Redesigning a nanobody against a four helix bundle protein

The target is a four helix bundle protein, or possibly one domain of it. The site lies along its helices, where hydrophobic side chains sit among polar and charged ones, many of them acidic.

Target sequence: MAARHNFRKLTIWKEGIELAKETYSTTKIFPTSETYSLTSQMQMCAVSIPSNIAEGTAKRTGKHFLQYLDNSLGSAFEWETQLIIAFEIGYVSKETFKHLERKVQSIQGMITRFIENIEKNIS

Starting nanobody (VHH) sequence: QVQLQESGGGLVQPGGSLRLSCAASGSTFRNNVVGWYRQAPGKQREPVAISDPRGRTFYAEPVKGRFTISRDNAQNKVYLQMNSLKPEDTAVYYCWLWDRRELESSWGQGTQVTVSS

Predicted structure:
């Protein structure tokens, strides 16, 4: 197995952290009726993106690393769904939605390319 | 233009079940977020069950454990299985698709679900 990655140097981890920070800022203005619903779900989902990446770097095999990267990618799609819902029901402005949508799609693309690179090295 | 057609609504007694179906033309469900919203008289449209392209699901709290969303990408359909129906579930149910490329929602015409006690 190639040397273990330092997760703090991975762009996907750094961008995941930034998305999590922006999620907390964005959800701050959601109605209090969402505190234990959409607000908490989006915050937890956003945090799981970089968390799964970091945990994956601790795994002994590329196969196990891929499992965590796939979980991170799944969380990024789940978070995008939550963002779409928030926009559709009027909690998020069009400007904020487009900004965050670009960010999450970029993160998804970067994670996908990273997965593909690891898959190439273990096949 | 995407067109969505719901079916399967109707009148049912409390505790009963219904299965809603939605077919799409002009786009596919495979790569898009899809699902169901509902609107009761005098209320705003609200999400009920949403499925993303990777198979993850989102359910509104009042329907968790009772409703199940599923999709058939090969037939380009999405379903909502509604069990243990309550009068509170009475609403017009709308099929919904988010076009990820165009960043736009598409809506069906709606199907009435009435749960009478």
């Amino acid at each position: 197995m190639a040397a273990r990655h330092n997760f703090r140097k991975l762009t996907i981890w750094k961008e995941g952290i930034e998305l999590a920070k922006e999620t907390y800022s964005t959800t701050k203005i959601f109605p209090t009726s969402e505190t234990y619903s959409l607000t908490s779900q989006m915050q937890m989902c956003a945090v799981s993106i970089p968390s799964n990446i970091a945990e994956g770097t601790a795994k002994r095999t590329g196969k196990h690393f891929l499992q965590y990267l796939d979980n991170s990618l799944g969380s990024a799609f789940e978070w995008e769904t939550q963002l779409i819902i928030a926009f559709e029901i009027g909690y998020v402005s069009k400007e904020t939605f487009k900004h965050l949508e670009r960010k999450v799609q970029s993160i998804q693309g970067m994670i996908t390319r990273f997965i593909e690179n690891i898959e190439k090295n273990i096949s | 233009q995407v067109q969505l057609q719901e079916s399967g609504g109707g009148l049912v007694q409390p505790g009963g079940s219904l299965r809603l179906s939605c077919a799409a033309s002009g786009s596919t469900f495979r790569n898009n977020v899809v699902g169901w919203y509902r609107q009761a008289p005098g209320k705003q449209r609200e999400p009920v069950a949403i499925s993303d392209p990777r198979g993850r699901t989102f359910y509104a709290e009042p329907v968790k454990g009772r409703f199940t969303i599923s999709r058939d990408n090969a037939q380009n359909k999405v379903y909502l299985q509604m069990n243990s129906l309550k009068p509170e579930d009475t609403a017009v149910y709308y099929c919904w698709l988010w076009d990820r490329r165009e960043l736009e929602s598409s809506w069906g015409q709606g199907t009435q679900v009435t749960v009478s006690s």

Every structure and every effect on binding described here comes from computer prediction, and none is measured. Residues are numbered sequentially along each chain, without an antibody numbering scheme. Each variant is made from the running best, which at first is the starting nanobody.

1. The nanobody's Ser105, in the CDR3 loop, hydrogen bonds to the target's Glu88. Does mutating serine 105 to proline leave predicted binding better or worse? Worse. The variant cannot be placed on the target with confidence. Proline has no hydroxyl to offer Glu88 and also restricts the backbone, and either could account for the loss.

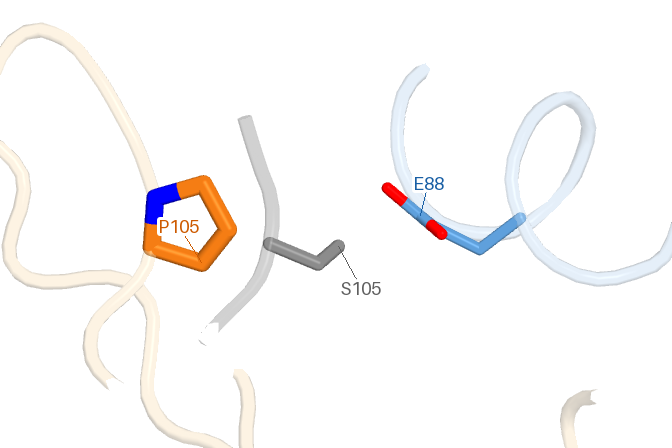
Serine 105 to proline beside target Glu88, with the old side chain gray, the new one orange and the target's residues blue. Only one of the repeated predictions is pictured each time, with dashes for its possible hydrogen bonds; the text follows the consensus of the predictions, so the two can differ.

2. In CDR2, Ile50 rests against the target's Thr81 and Ile85. In CDR3, Arg100 forms a salt bridge with target Glu80, lies against Gln105 and hydrogen bonds to Gln108. Is mutating isoleucine 50 to leucine along with arginine 100 to methionine harmful or helpful? Harmful, the prediction suggests, and no reliable pose emerges. Methionine cannot replace arginine's charge, but this pair does not show which mutation is responsible.

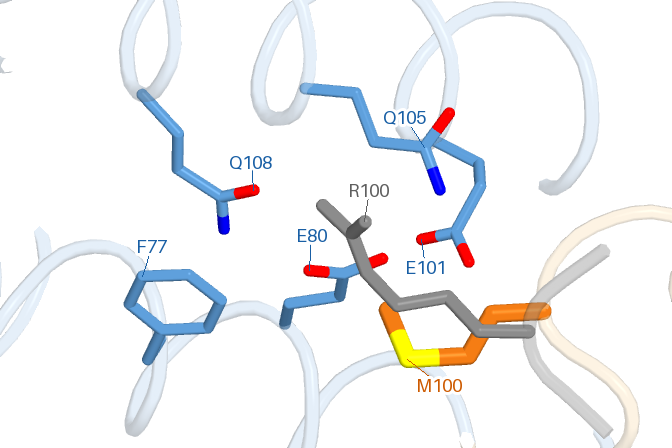
Arginine 100 to methionine, with target Phe77, Glu80, Gln105 and Gln108.

3. Would mutating only isoleucine 50 to leucine, at that contact with target Thr81 and Ile85, make the nanobody bind less well than the running best? Yes, less well, as modelled. Its placement is again uncertain. The side chains are equal in size and differ in branching, so shape probably matters here as well as hydrophobicity.

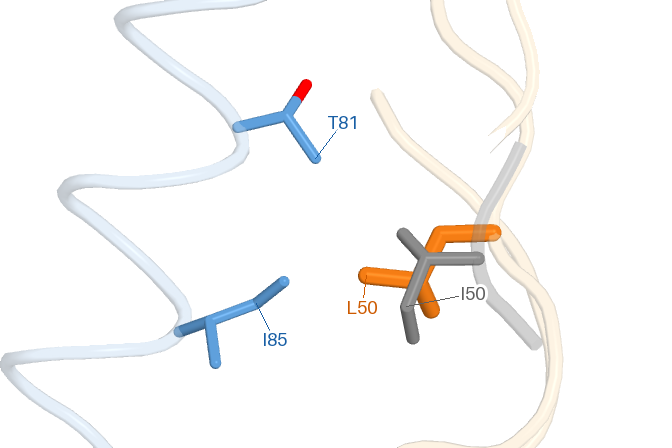
Isoleucine 50 to leucine, with target Thr81 and Ile85.

4. Phe58, in CDR2, lies against the target's Gln41 and Ile85. Does mutating phenylalanine 58 to alanine strengthen or weaken predicted binding? It weakens it, leaving no convincing arrangement of the two proteins. A methyl group presumably cannot cover Ile85 as the ring does.

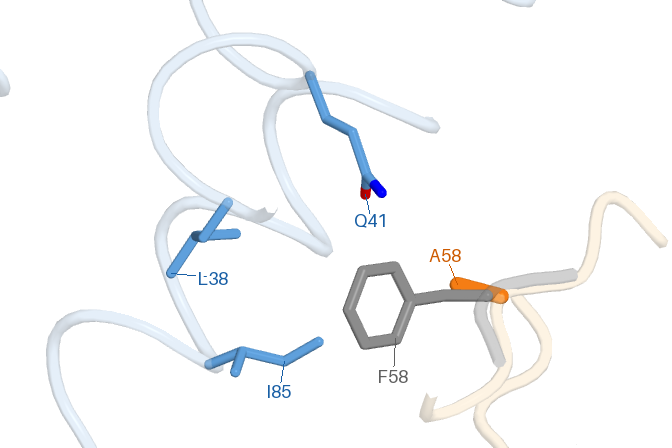
Phenylalanine 58 to alanine, with target Leu38, Gln41 and Ile85.

5. Asp52, in CDR2, only grazes the target's Phe77, Glu78 and Thr81. Does mutating aspartate 52 to threonine hurt or help? It apparently hurts predicted binding, and the pose becomes unreliable. Such light contacts do not explain the loss. The starting nanobody remains the running best.

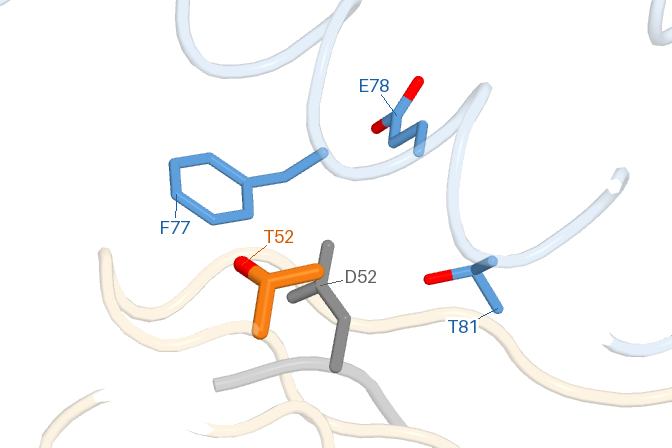
Aspartate 52 to threonine, with target Phe77, Glu78 and Thr81.

6. Arg56, in CDR2, lies against the target's Gly74 and Glu78, hydrogen bonding to the glycine's backbone and forming a salt bridge with the glutamate. Would the arginine 56 to tyrosine variant bind less well? No, it is predicted to bind far better, and it becomes the running best. Tyr56 rests on target Glu78 and Thr81 and hydrogen bonds to Gln82. The nanobody's Asp52 gains a hydrogen bond to Thr81, while its Arg100 loses packing against Glu80. A rigid ring with a polar tip seems to suit this surface better than a flexible charge does.

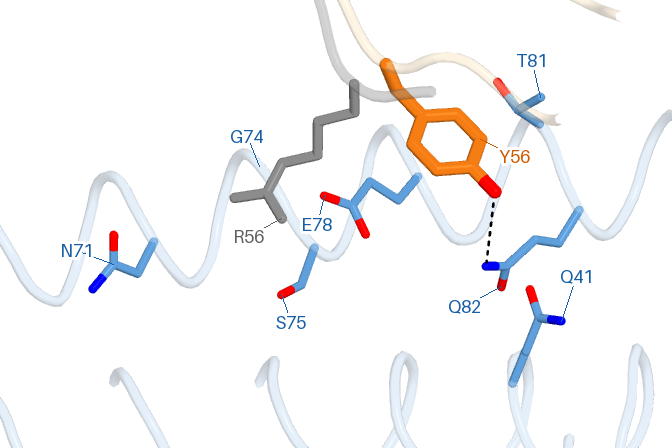
Arginine 56 to tyrosine, with target Gly74, Glu78, Thr81 and Gln82.

7. The nanobody's Ile50 now touches target Ile85, and its Leu103, in CDR3, touches Glu101. Does mutating isoleucine 50 to arginine and leucine 103 to serine leave modelled binding better or worse? Far worse. No trustworthy pose is found. Placing a charge against hydrophobic Ile85 is a plausible cause, though shrinking the side chain at 103 may contribute.

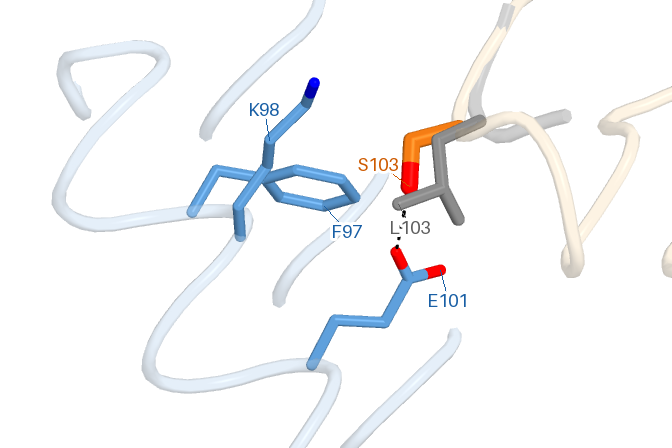
Leucine 103 to serine, with target Phe97, Lys98 and Glu101.

8. The nanobody's Trp98, in CDR3, covers a hydrophobic patch made of target Ile84, Phe87 and Phe97. Is mutating tryptophan 98 to isoleucine harmful or helpful? Very harmful, by the prediction. Isoleucine still reaches Ile84 and Phe97, and the nanobody gains some packing elsewhere, but its Asp52 and Tyr56 lose their hydrogen bonds to the target. The smaller side chain may let the whole interface shift.

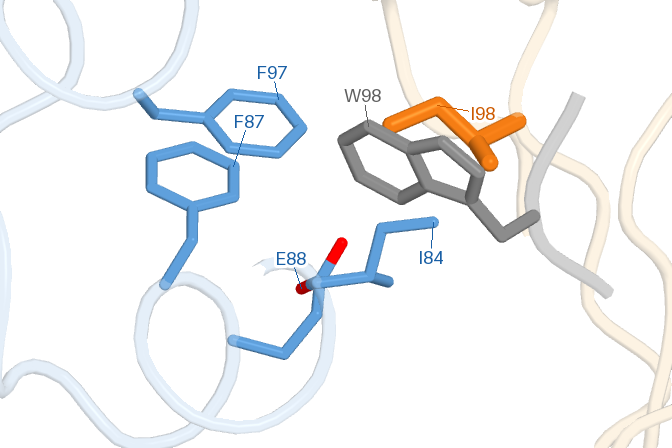
Tryptophan 98 to isoleucine, with target Ile84, Phe87, Glu88 and Phe97.

9. Would mutating tryptophan 98 to leucine, over the same patch, make the nanobody bind less well than the running best? Yes, weaker binding is expected. Leucine touches only target Ile84, and the nanobody adopts a different pose. Hydrophobicity alone seems a poor substitute for a broad, flat ring.

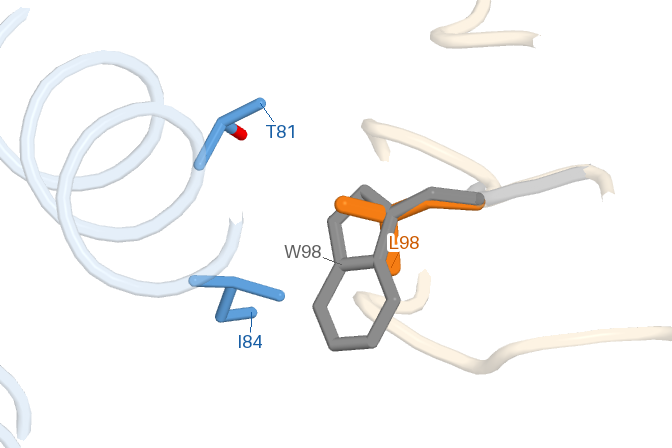
Tryptophan 98 to leucine, with target Thr81 and Ile84 and the old binder laid onto the new pose.

10. The nanobody's Tyr56 contacts target Glu78, Thr81 and Gln82, while its Trp98 covers the hydrophobic patch. Is predicted binding better or worse after mutating tyrosine 56 to histidine and tryptophan 98 to glutamate? Far worse, with no dependable placement. A carboxylate probably fits badly on a hydrophobic patch flanked by acids, although its effect cannot be separated from the histidine's.

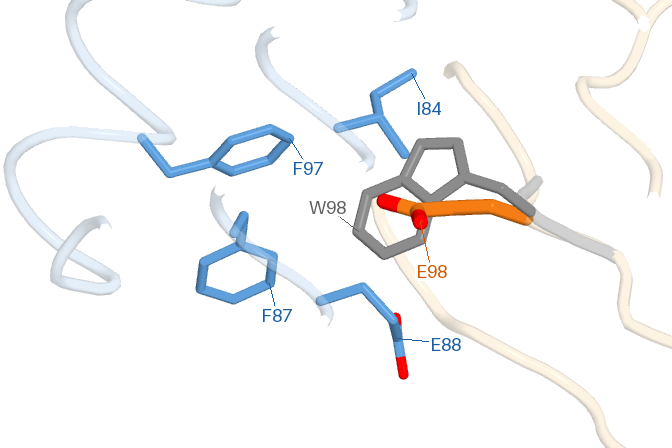
Tryptophan 98 to glutamate, laid onto the earlier design's pose, with target Ile84, Phe87, Glu88 and Phe97.

11. Arg54, in CDR2, forms a salt bridge with target Asp70 and lies along Leu73 and Phe77, and the nanobody's Trp98 still sits on its patch. Does mutating arginine 54 to leucine and tryptophan 98 to valine harm or help? It appears to harm computed binding greatly, and the pose is uncertain. Given variants 8 and 9, valine alone could explain this, so we learn little about Arg54.

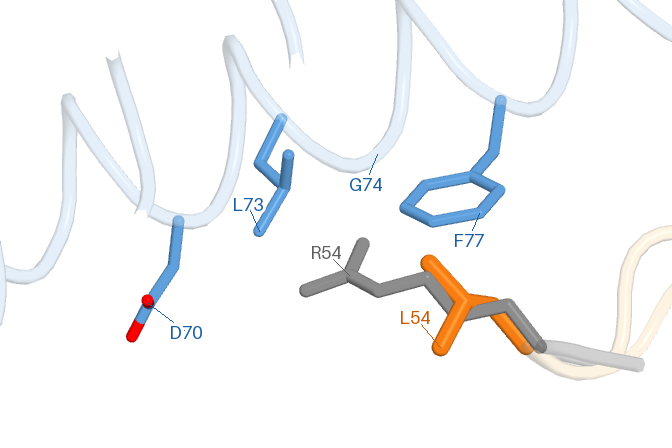
Arginine 54 to leucine, with target Asp70, Leu73, Gly74 and Phe77.

12. The nanobody's Leu103 leans on target Glu101. Would the leucine 103 to glutamate variant bind less well? No, it is expected to bind better, and it becomes the running best. Glu103 forms a salt bridge with the target's Lys98, although it sits near the like charge of Glu101. The nanobody's Tyr56 gains a hydrogen bond to Gln41, and its Arg54 loses the salt bridge with Asp70. Engaging Lys98 may outweigh the costs.

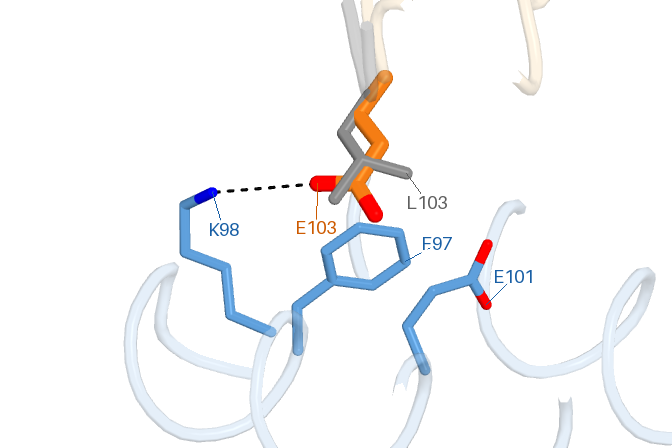
Leucine 103 to glutamate, with target Phe97, Lys98 and Glu101.

13. The nanobody now has Trp98 on target Ile84, Phe87 and Phe97, and Glu103 paired with target Lys98. Does mutating tryptophan 98 to tyrosine and glutamate 103 to tryptophan leave predicted binding better or worse? Better, and both mutations are carried forward. Tyr98 rests on target Ile84, Phe97 and Glu101, hydrogen bonding to the last. Trp103 spreads across target Lys98, Glu101, Arg102 and Gln105, with a hydrogen bond to Gln105. In CDR2, Arg54 regains its salt bridge, while Asp52 and Tyr56 lose their hydrogen bonds to target Thr81 and Gln41. Rings that both pack and hydrogen bond may suit this mixed surface, but neither mutation can take the credit alone.

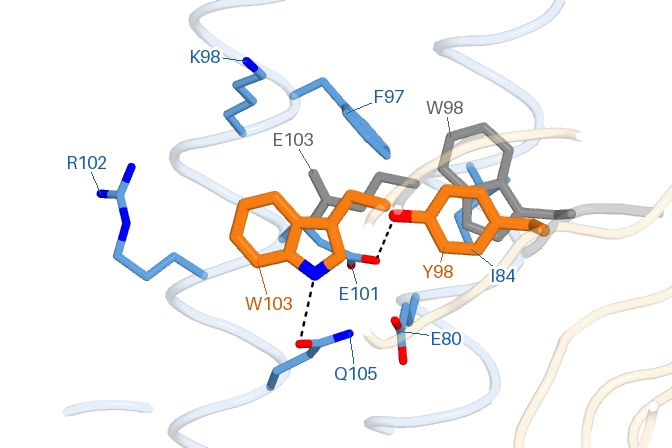
Tryptophan 98 to tyrosine and glutamate 103 to tryptophan, with target Ile84, Phe97, Lys98, Glu101, Arg102 and Gln105.

14. The nanobody's Asp52 brushes target Phe77, Glu78 and Thr81, and its Tyr98 spans Ile84, Phe97 and Glu101. Is mutating aspartate 52 to threonine and tyrosine 98 to phenylalanine harmful or helpful? Very harmful, as modelled. Phe98 covers the hydrophobic patch but cannot hydrogen bond to Glu101, Thr52 hardly reaches the target, and the nanobody's Arg54 loses its hold on Asp70 and Leu73. The missing hydroxyl may matter, but threonine is harmful by itself in variant 5, so the blame is uncertain.

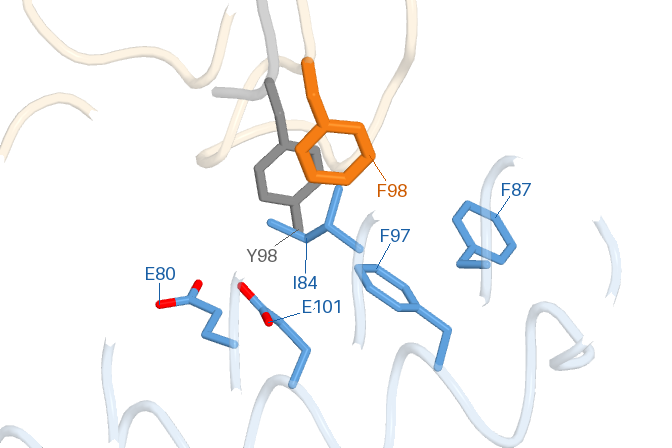
Tyrosine 98 to phenylalanine, with target Ile84, Phe87, Phe97 and Glu101.

15. Would mutating tyrosine 98 to serine, at those same contacts with target Ile84, Phe97 and Glu101, make the nanobody bind less well? Yes, according to the prediction. Serine only skims Ile84, and the nanobody's Trp103 loses its hydrogen bond to Gln105. Hydrogen bonds gained by its Tyr56 and Trp96 apparently do not make up for the missing ring.

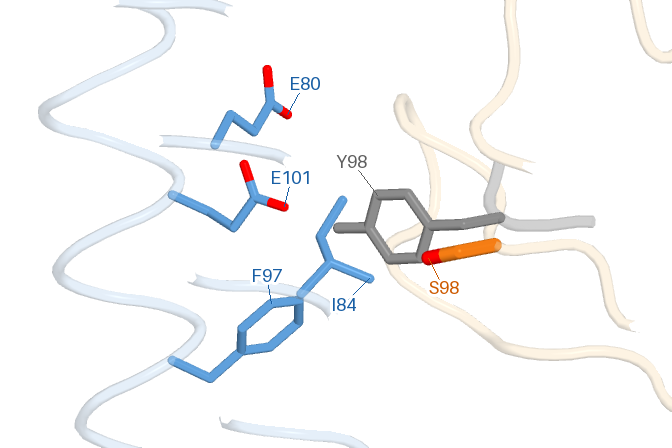
Tyrosine 98 to serine, with target Glu80, Ile84, Phe97 and Glu101.

16. In CDR2, Asp52 sits lightly by target Phe77, Glu78 and Thr81, and Tyr56 presses on Glu78 and Thr81. Is expected binding better or worse after mutating aspartate 52 to leucine and tyrosine 56 to valine? Far worse. Leu52 settles against Phe77 and Thr81, but Val56 makes no lasting contact, and the nanobody's Arg54 loses its salt bridge. Valine is probably too short to stand in for tyrosine, though leucine may share the blame.

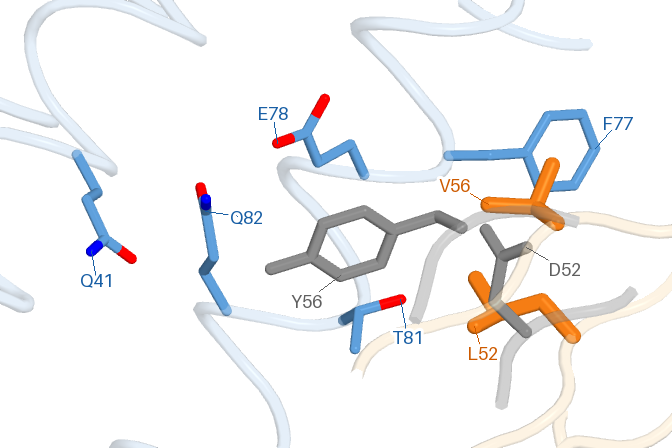
Aspartate 52 to leucine and tyrosine 56 to valine, with target Phe77, Glu78, Thr81 and Gln82.

17. The nanobody's Asp52 still has only glancing contact with target Phe77, Glu78 and Thr81. Does mutating aspartate 52 to glutamine hurt or help? It hurts, the prediction suggests. Gln52 lies against Phe77 and hydrogen bonds to its backbone and to target Glu80 and Thr81, yet the nanobody's Arg54 loses Asp70 and Leu73. The longer side chain may displace the loop. The lost salt bridge is an incomplete explanation, since variant 12 improves without it.

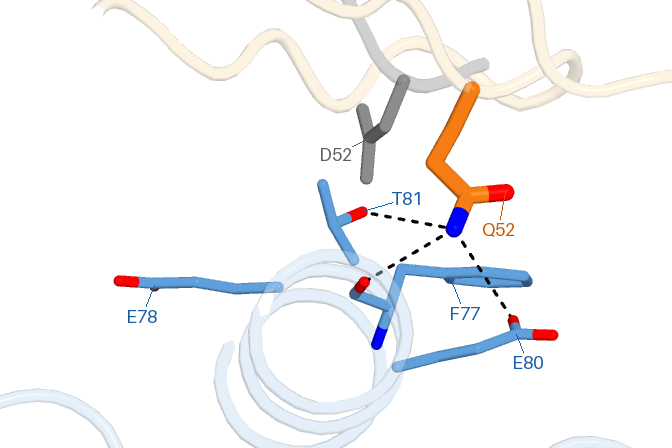
Aspartate 52 to glutamine, with target Phe77, Glu78, Glu80 and Thr81.

The best design overall is variant 13, which has a confidently modelled interface and is predicted to bind far better than the start. Its net mutations are arginine 56 to tyrosine, tryptophan 98 to tyrosine and leucine 103 to tryptophan.

Final sequence: QVQLQESGGGLVQPGGSLRLSCAASGSTFRNNVVGWYRQAPGKQREPVAISDPRGYTFYAEPVKGRFTISRDNAQNKVYLQMNSLKPEDTAVYYCWLYDRREWESSWGQGTQVTVSS

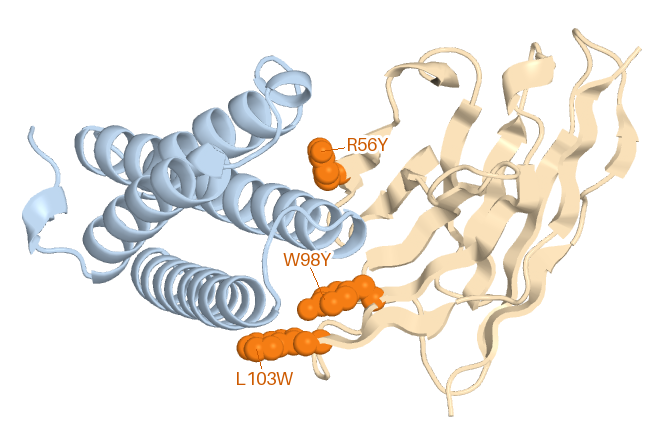
The whole final complex, with the target pale blue, the binder pale orange and the side chains that differ from the start as orange spheres.

What, then, does this target want from a binder? The predictions favor aromatic side chains that can also hydrogen bond: tyrosine at 56 over target Glu78 and Thr81, tyrosine or tryptophan at 98 over target Ile84 and Phe97, and, together with Tyr98, tryptophan at 103 along the target helix from Lys98 to Gln105. They favor keeping the nanobody's Ile50 and Phe58 against Ile85, its Ser105 bonded to Glu88, and its Asp52 despite the sparse contacts there. The nanobody's Arg54 and Arg100 pair with target Asp70 and Glu80, though neither arginine is tested alone.

The predictions argue against small or aliphatic side chains at binder position 98, proline at 105, alanine at 58, and even leucine at 50. They also caution against judging a mutation by the contacts it adds, since a local gain can come with a loss elsewhere in the interface.